The target is the cAMP-binding domain of CRP or a regulatory subunit of cAMP-dependent protein kinases, from Alcanivoracaceae.

Target sequence: MSQVMDVLSRMRLFAGLSDEELGVLEKLVFVNRVPAGEPVCREGDRSDFVCFVVRGCLDIVKNSEAGGEVVIAHLRPGDSMGEMALVDHEPRSATVRAAEDATLIVLTRKGVEQLRKRSPHAVSLIMENIARLLCLHLRRTSSQLAQFKLPVG

Starting minibinder sequence: NMEDDIISVNERHDLLTELQSGEASLEEIKEKLKEYYEEAKKEGKGNEELYRDQMRRLDEAYEDIKARQ

Here is the predicted structure of the unmutated complex.
């Protein structure tokens, strides 16, 4: 079993895919080697891919109104980013940059379209998994909003 | 610097997806990259150093694909 296959089999985005479906998916992702300091994507880009960190570390960076950059999060081996890019074409909300030499696995929208032709059930599961993630985020945001509006006595 | 590249990130990733899936050969992908470069040159944007770097990274990506087989 390849290292790529091992990574894919552990990702929540691919939960429920059969070994056959994962095998097709493996042929549709690619490895991207990103040198330290190079951006993976920039804030405002219309990027159509998700990536999974195999090695190294990525920084999530936002531009501040003061004109500097602020690192707001880190992604480490096993982490992923950009699942929503498989669903819509909205601009990236942050810059993602390699903090050190990184090895990523990349799945693009084109890769998803090719998967759909070969294994439409796999795409259905992937979209359901994205929907579940979004549901969790929505519930968390709604709960936080409700607490913010509650009076403090 | 990515704003000055001869090919967008999405375009590069689509080419790599085609190469990985077997939809296109390495030679076909290199020809597409050359076409992007020639088009950029017509607009006064071509940079040979950037083009050679993109070709080098394409070769590296191909070696990663071969190593997985």
């Amino acid at each position: 079993m390849s290292q790529v296959m091992d990574v894919l089999s552990r990702m929540r985005l691919f939960a429920g895919l059969s070994d056959e479906e994962l095998g097709v998916l493996e042929k549709l992702v690619f490895v991207n080697r990103v040198p330290a300091g190079e951006p993976v994507c920039r804030e405002g880009d219309r990027s159509d891919f998700v990536c999974f960190v195999v090695r190294g570390c990525l920084d999530i960076v936002k531009n501040s109104e003061a004109g500097g950059e602020v690192v707001i999060a880190h992604l480490r081996p096993g982490d992923s980013m950009g699942e929503m890019a498989l669903v819509d074409h909205e601009p990236r909300s942050a810059t993602v940059r390699a903090a050190e030499d990184a090895t990523l696995i990349v799945l693009t929208r084109k890769g998803v379209e090719q998967l759909r032709k070969r294994s439409p059930h796999a795409v259905s599961l992937i979209m359901e998994n994205i929907a579940r993630l979004l549901c969790l985020h929505l519930r968390r945001t709604s709960s936080q909003l409700a607490q913010f509006k509650l009076p403090v006595g | 610097n990515m704003e000055d590249d001869i090919i967008s990130v999405n375009e590069r990733h689509d080419l790599l997806t085609e190469l990985q899936s077997g939809e296109a050969s390495l030679e076909e992908i290199k020809e597409k990259l050359k076409e992007y470069y020639e088009e950029a040159k017509k607009e006064g944007k071509g940079n040979e150093e950037l083009y050679r770097d993109q070709m080098r990274r394409l070769d590296e990506a191909y070696e990663d694909i071969k190593a997985r087989q």

Every structure and outcome here comes from a computer model of the interface, and none has been confirmed by experiment.

The first variant makes the replacement N10→H in the binder's first helix, and the modelled interface is about as good as before. N10 hydrogen-bonds to the backbone of target loop residues R46 and D48 and rests against S47 and D48. Histidine leans on R46 and still hydrogen-bonds to D48, so one polar side chain seems able to stand in for another. The starting design remains the best design so far.

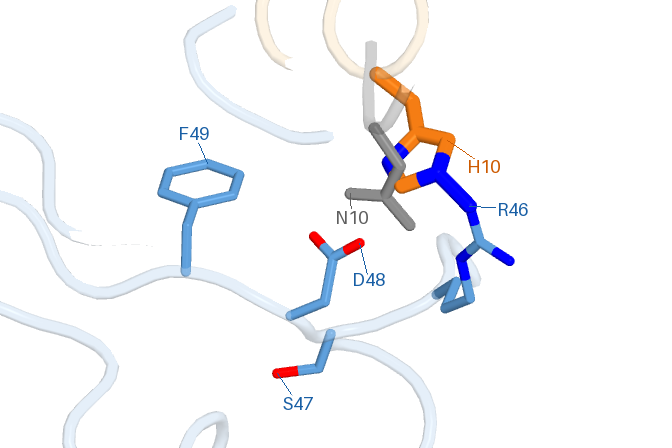
N10→H beside target R46, S47, D48 and F49, with the old side chain in gray, the new one in orange and target residues in blue. The close-ups each come from a single predicted structure, whose polar contacts are dashed; the discussion ignores those that don't recur across predictions.

Further along that helix, L16→T gives a poorer predicted binder. Both side chains touch the target's F30, but threonine is smaller and more polar, and probably covers the aromatic ring less well. A backbone hydrogen bond between binder S21 and target K27 also disappears. L16 stays.

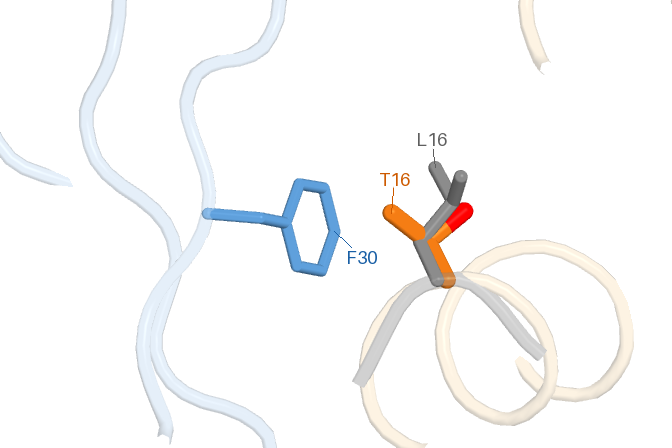
L16→T next to target F30.

With E18→W, also in the first helix, the modelled interaction is essentially unchanged. Glutamate lies against the target's K110 and forms a salt bridge with it, while tryptophan keeps the contact without the charge pairing. Binder N10 and H13 trade some of their contacts too, which may help even things out. The replacement is not kept.

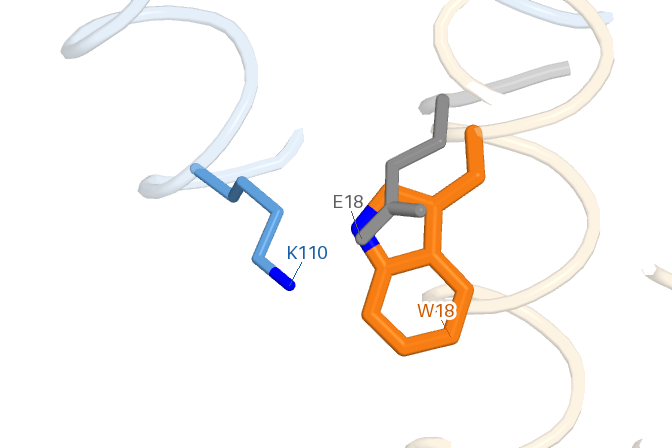
E18→W next to target K110.

Next comes H13→F, in the middle of the first helix, and the modelled interface improves greatly. Histidine sits against F30, F49 and T108 on the target's strands. Phenylalanine keeps both aromatic neighbors and reaches N32 and V106 in place of T108. This patch is largely hydrophobic, so a fully nonpolar ring likely suits it better than histidine's polar one. This variant becomes the best design so far.

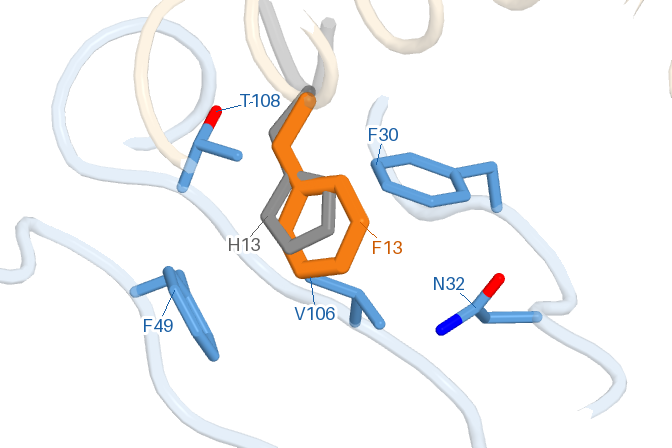
H13→F among target F30, N32, F49, V106 and T108.

In the binder's third helix, D64→W makes the modelled interaction much weaker. Aspartate forms a salt bridge with target R33, which tryptophan exchanges for contact with V31. Binder R68 also loses its hydrogen bond to the backbone of target V29. The missing charge and the added bulk may both contribute, and D64 is retained.

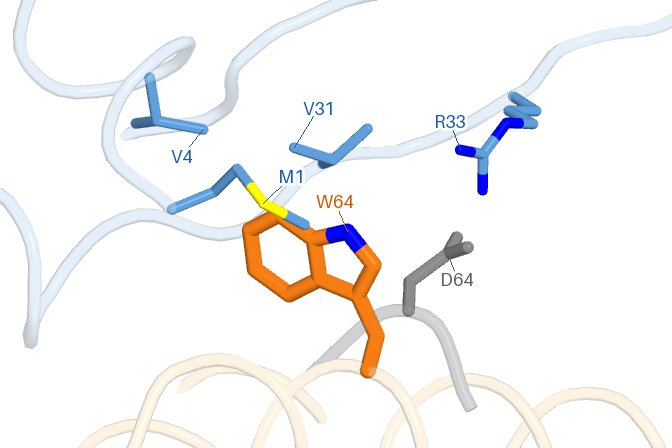
D64→W with target M1, V4, V31 and R33.

Back in the first helix, E18→D yields a better predicted binder. Both acids touch the target's K110 and form a salt bridge with it, so the contacts do not explain the gain. One possibility is that the shorter aspartate makes the same pairing with less flexibility to give up. D18 joins F13 in the best design so far.

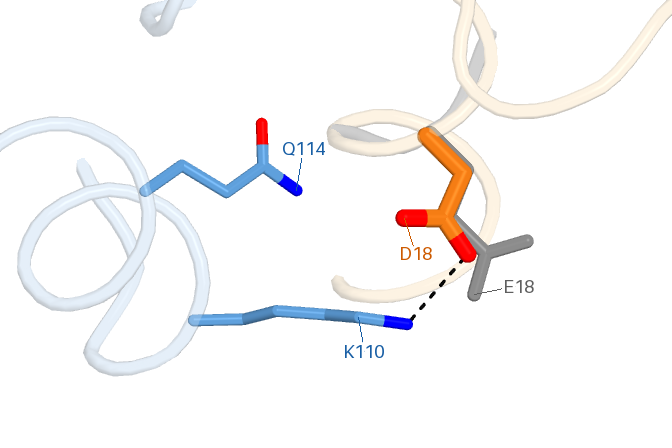
E18→D near target K110 and Q114.

The modelled interface deteriorates sharply with R12→L in the first helix. Arginine only grazes the target's N32, and leucine has no lasting contact with the target, a difference too small to explain the result. Arginine might matter through its overall charge or its role within the binder itself. It stays in place.

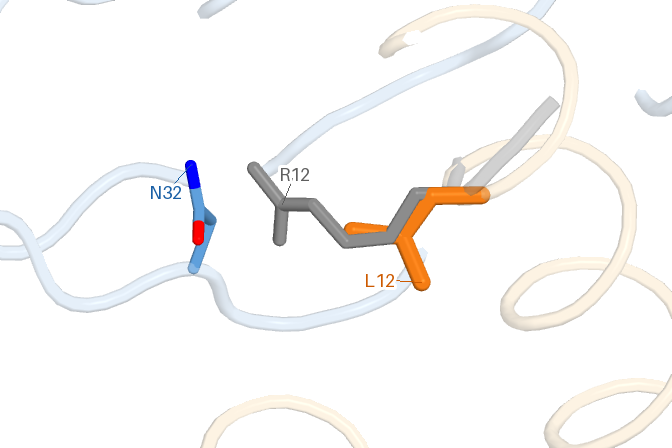
R12→L near target N32.

T17→R, on the same helix, produces a much poorer predicted binder. Threonine's hydrogen bond to target T108 is lost, and arginine lies against F30 and K110, bringing its positive charge close to the lysine's. The salt bridge to target K110 also shifts from binder D18 to D14. A long cationic side chain appears ill suited to this spot, and T17 is kept.

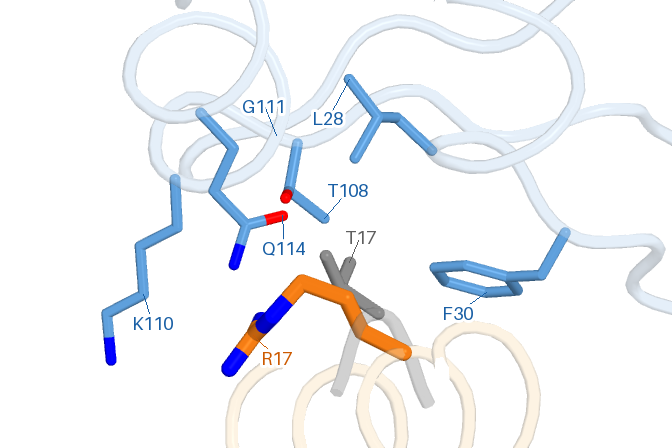
T17→R among target L28, F30, T108, K110, G111 and Q114.

After R57→L in the third helix, the modelled interaction gets weaker. Arginine touches the target's P35 and pairs with the negative charge of E38, whereas leucine finds no stable partner. It presumably lacks both the reach and the charge to engage this target loop, so the design keeps R57.

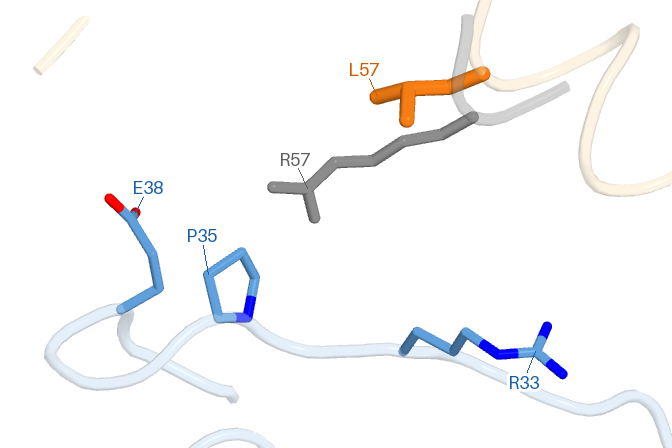
R57→L with target R33, P35 and E38.

Q20→A, near the end of the first helix, improves the modelled interface. Glutamine presses against target K27 and V29, while alanine only brushes K27, L28 and V29. Meanwhile binder S21 gains a backbone hydrogen bond with target K27, and binder R68 gains contact with target E26. Trimming the side chain may let the two backbones settle together. The best design so far now carries F13, D18 and A20.

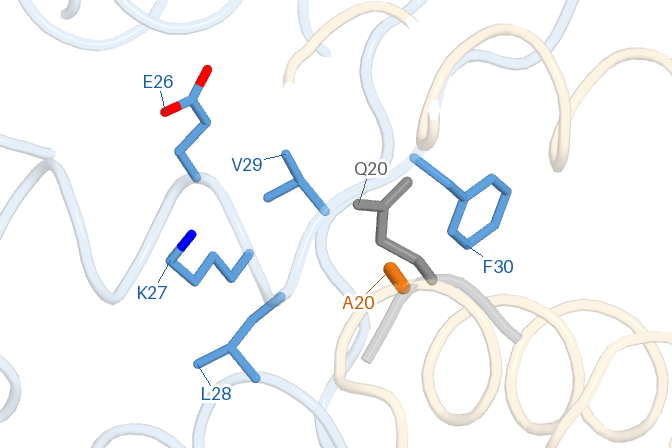
Q20→A alongside target residues E26 through F30.

Near the binder's C terminus, R68→Y makes for a poorer predicted binder. Arginine contacts target V4 and E26 and hydrogen-bonds to the backbone of E26 and V29. Tyrosine touches V4 and V31 but makes neither bond, and binder N10 loses part of its hold on the target loop. Arginine can donate hydrogen bonds to several backbone carbonyls at once, which is probably hard for tyrosine to match. R68 remains.

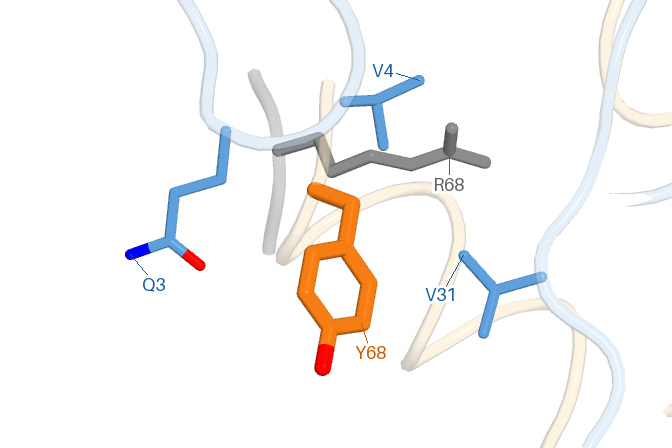
R68→Y near target Q3, V4 and V31, with the old binder laid onto the new pose.

The replacement T17→D in the first helix weakens the modelled interaction considerably. Aspartate preserves the hydrogen bond to target T108 and adds close contact with T108 and K110, so that bond alone is not enough. Elsewhere, binder S21 and N10 lose hydrogen bonds to the backbone of target K27 and D48, respectively. Taken with the arginine variant, this suggests a site that prefers a small neutral residue to either charge. T17 stays.

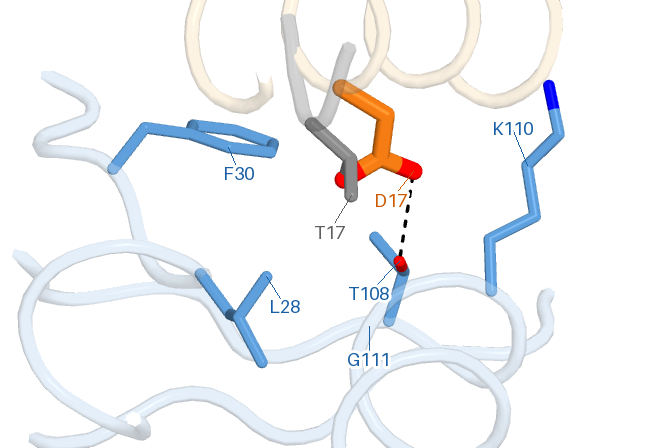
T17→D among target L28, F30, T108, K110 and G111.

At the binder's N terminus, N1→S leaves the modelled interface about where it was. Asparagine makes only glancing contact with target R42, and serine makes none that persists. This loop position seems to contribute little, and the replacement is not carried forward.

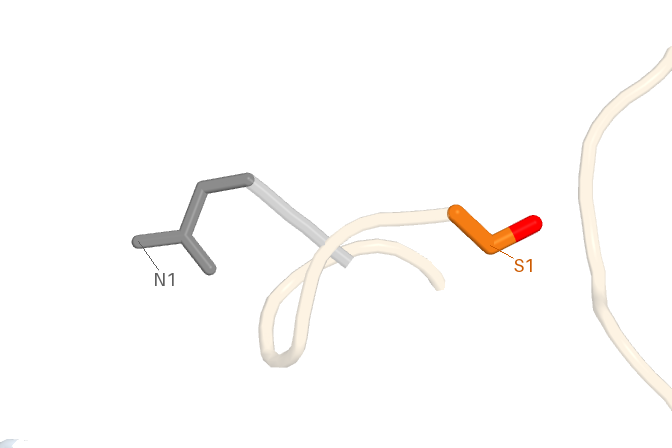
N1→S with the old binder laid onto the new pose and no target residue close enough to be drawn.

The variant with L16→F in the first helix is neither a better nor a poorer predicted binder. Phenylalanine rests on target F30, as leucine does. Given the setback with threonine, the position appears to need a sizable hydrophobic side chain, with no extra reward for an aromatic one. L16 is retained.

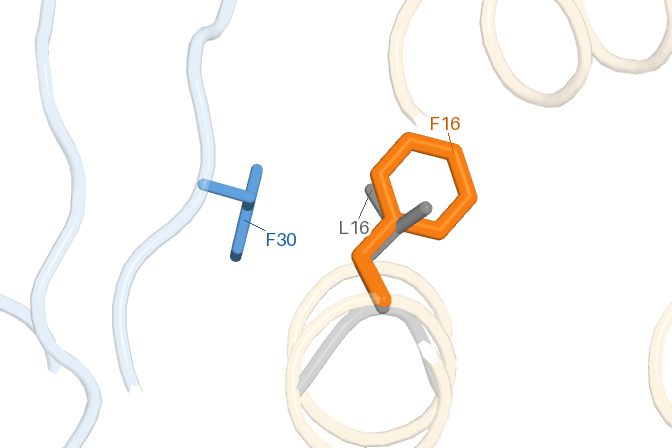
L16→F next to target F30.

With D64→L in the third helix, the modelled interface deteriorates. In the best design so far, aspartate both touches target V31 and forms the salt bridge with R33. Leucine keeps only the V31 contact, and binder N10 and R68 shed contacts as well. As with tryptophan, a hydrophobic side chain seems a poor trade for the acid, so D64 stays.

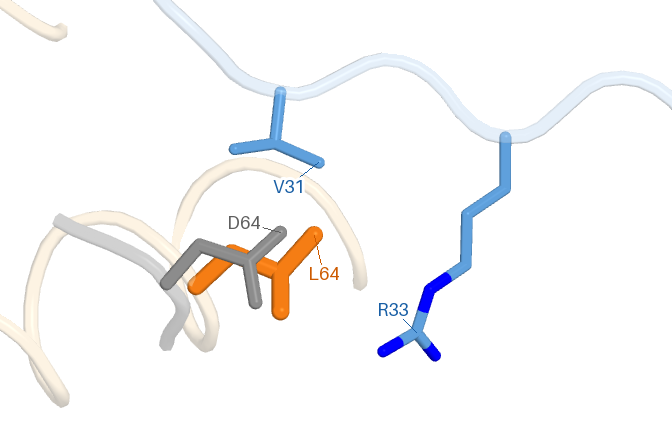
D64→L beside target V31 and R33.

D64→E, at the same position, has little effect on the modelled interaction. Glutamate keeps the contact with target V31 but not the salt bridge with R33, so losing that bridge cannot by itself explain the tryptophan and leucine results. A negative or simply polar side chain near R33 may be sufficient. The replacement is not adopted.

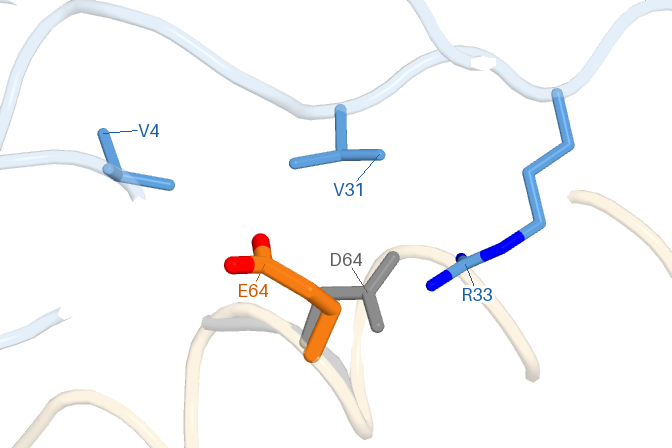
D64→E with target V4, V31 and R33.

The best design overall combines H13→F, E18→D and Q20→A. It is a far better predicted binder than the starting design, and its interface is modelled with confidence.

Final sequence: NMEDDIISVNERFDLLTDLASGEASLEEIKEKLKEYYEEAKKEGKGNEELYRDQMRRLDEAYEDIKARQ

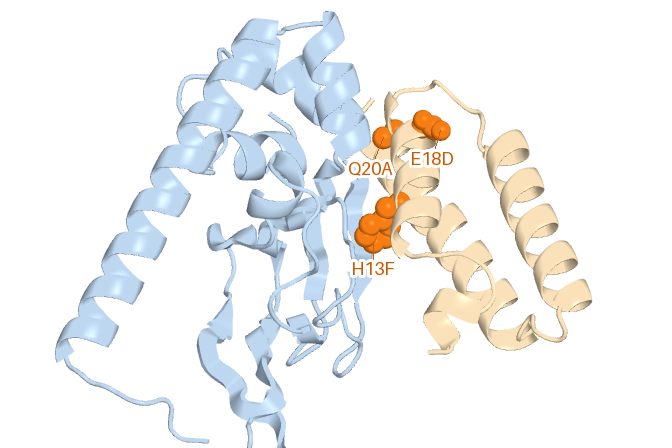
The whole final complex, with the target in pale blue, the binder in pale orange and the side chains that differ from the start as orange spheres.

Against this target, the predictions favor a helix that lays nonpolar side chains over the target's F30, F49 and V106. Phenylalanine at binder position 13 brings the largest gain, flanked by V9 and by leucine or phenylalanine at 16. Position 17 does best with a small neutral threonine bonded to target T108. At position 20, alanine is favored over glutamine, apparently because it leaves room for binder S21 to meet the backbone of target K27.

Around that core, the predictions favor polar partners. Binder position 10 takes a hydrogen-bonding residue facing the target's R46 to D48 loop, and position 18 does best with aspartate facing target K110. On the binder's third helix, the preferences are arginine at 57 for target E38, either acid at 64 near target R33, and arginine at 68 for the backbone of target E26 and V29. Binder R12 is worth keeping despite its scant contact.

The predictions argue against a charge of either sign at binder position 17, a small polar residue at 16, and hydrophobic or aromatic substitutes for the charged residues at 12, 57, 64 and 68.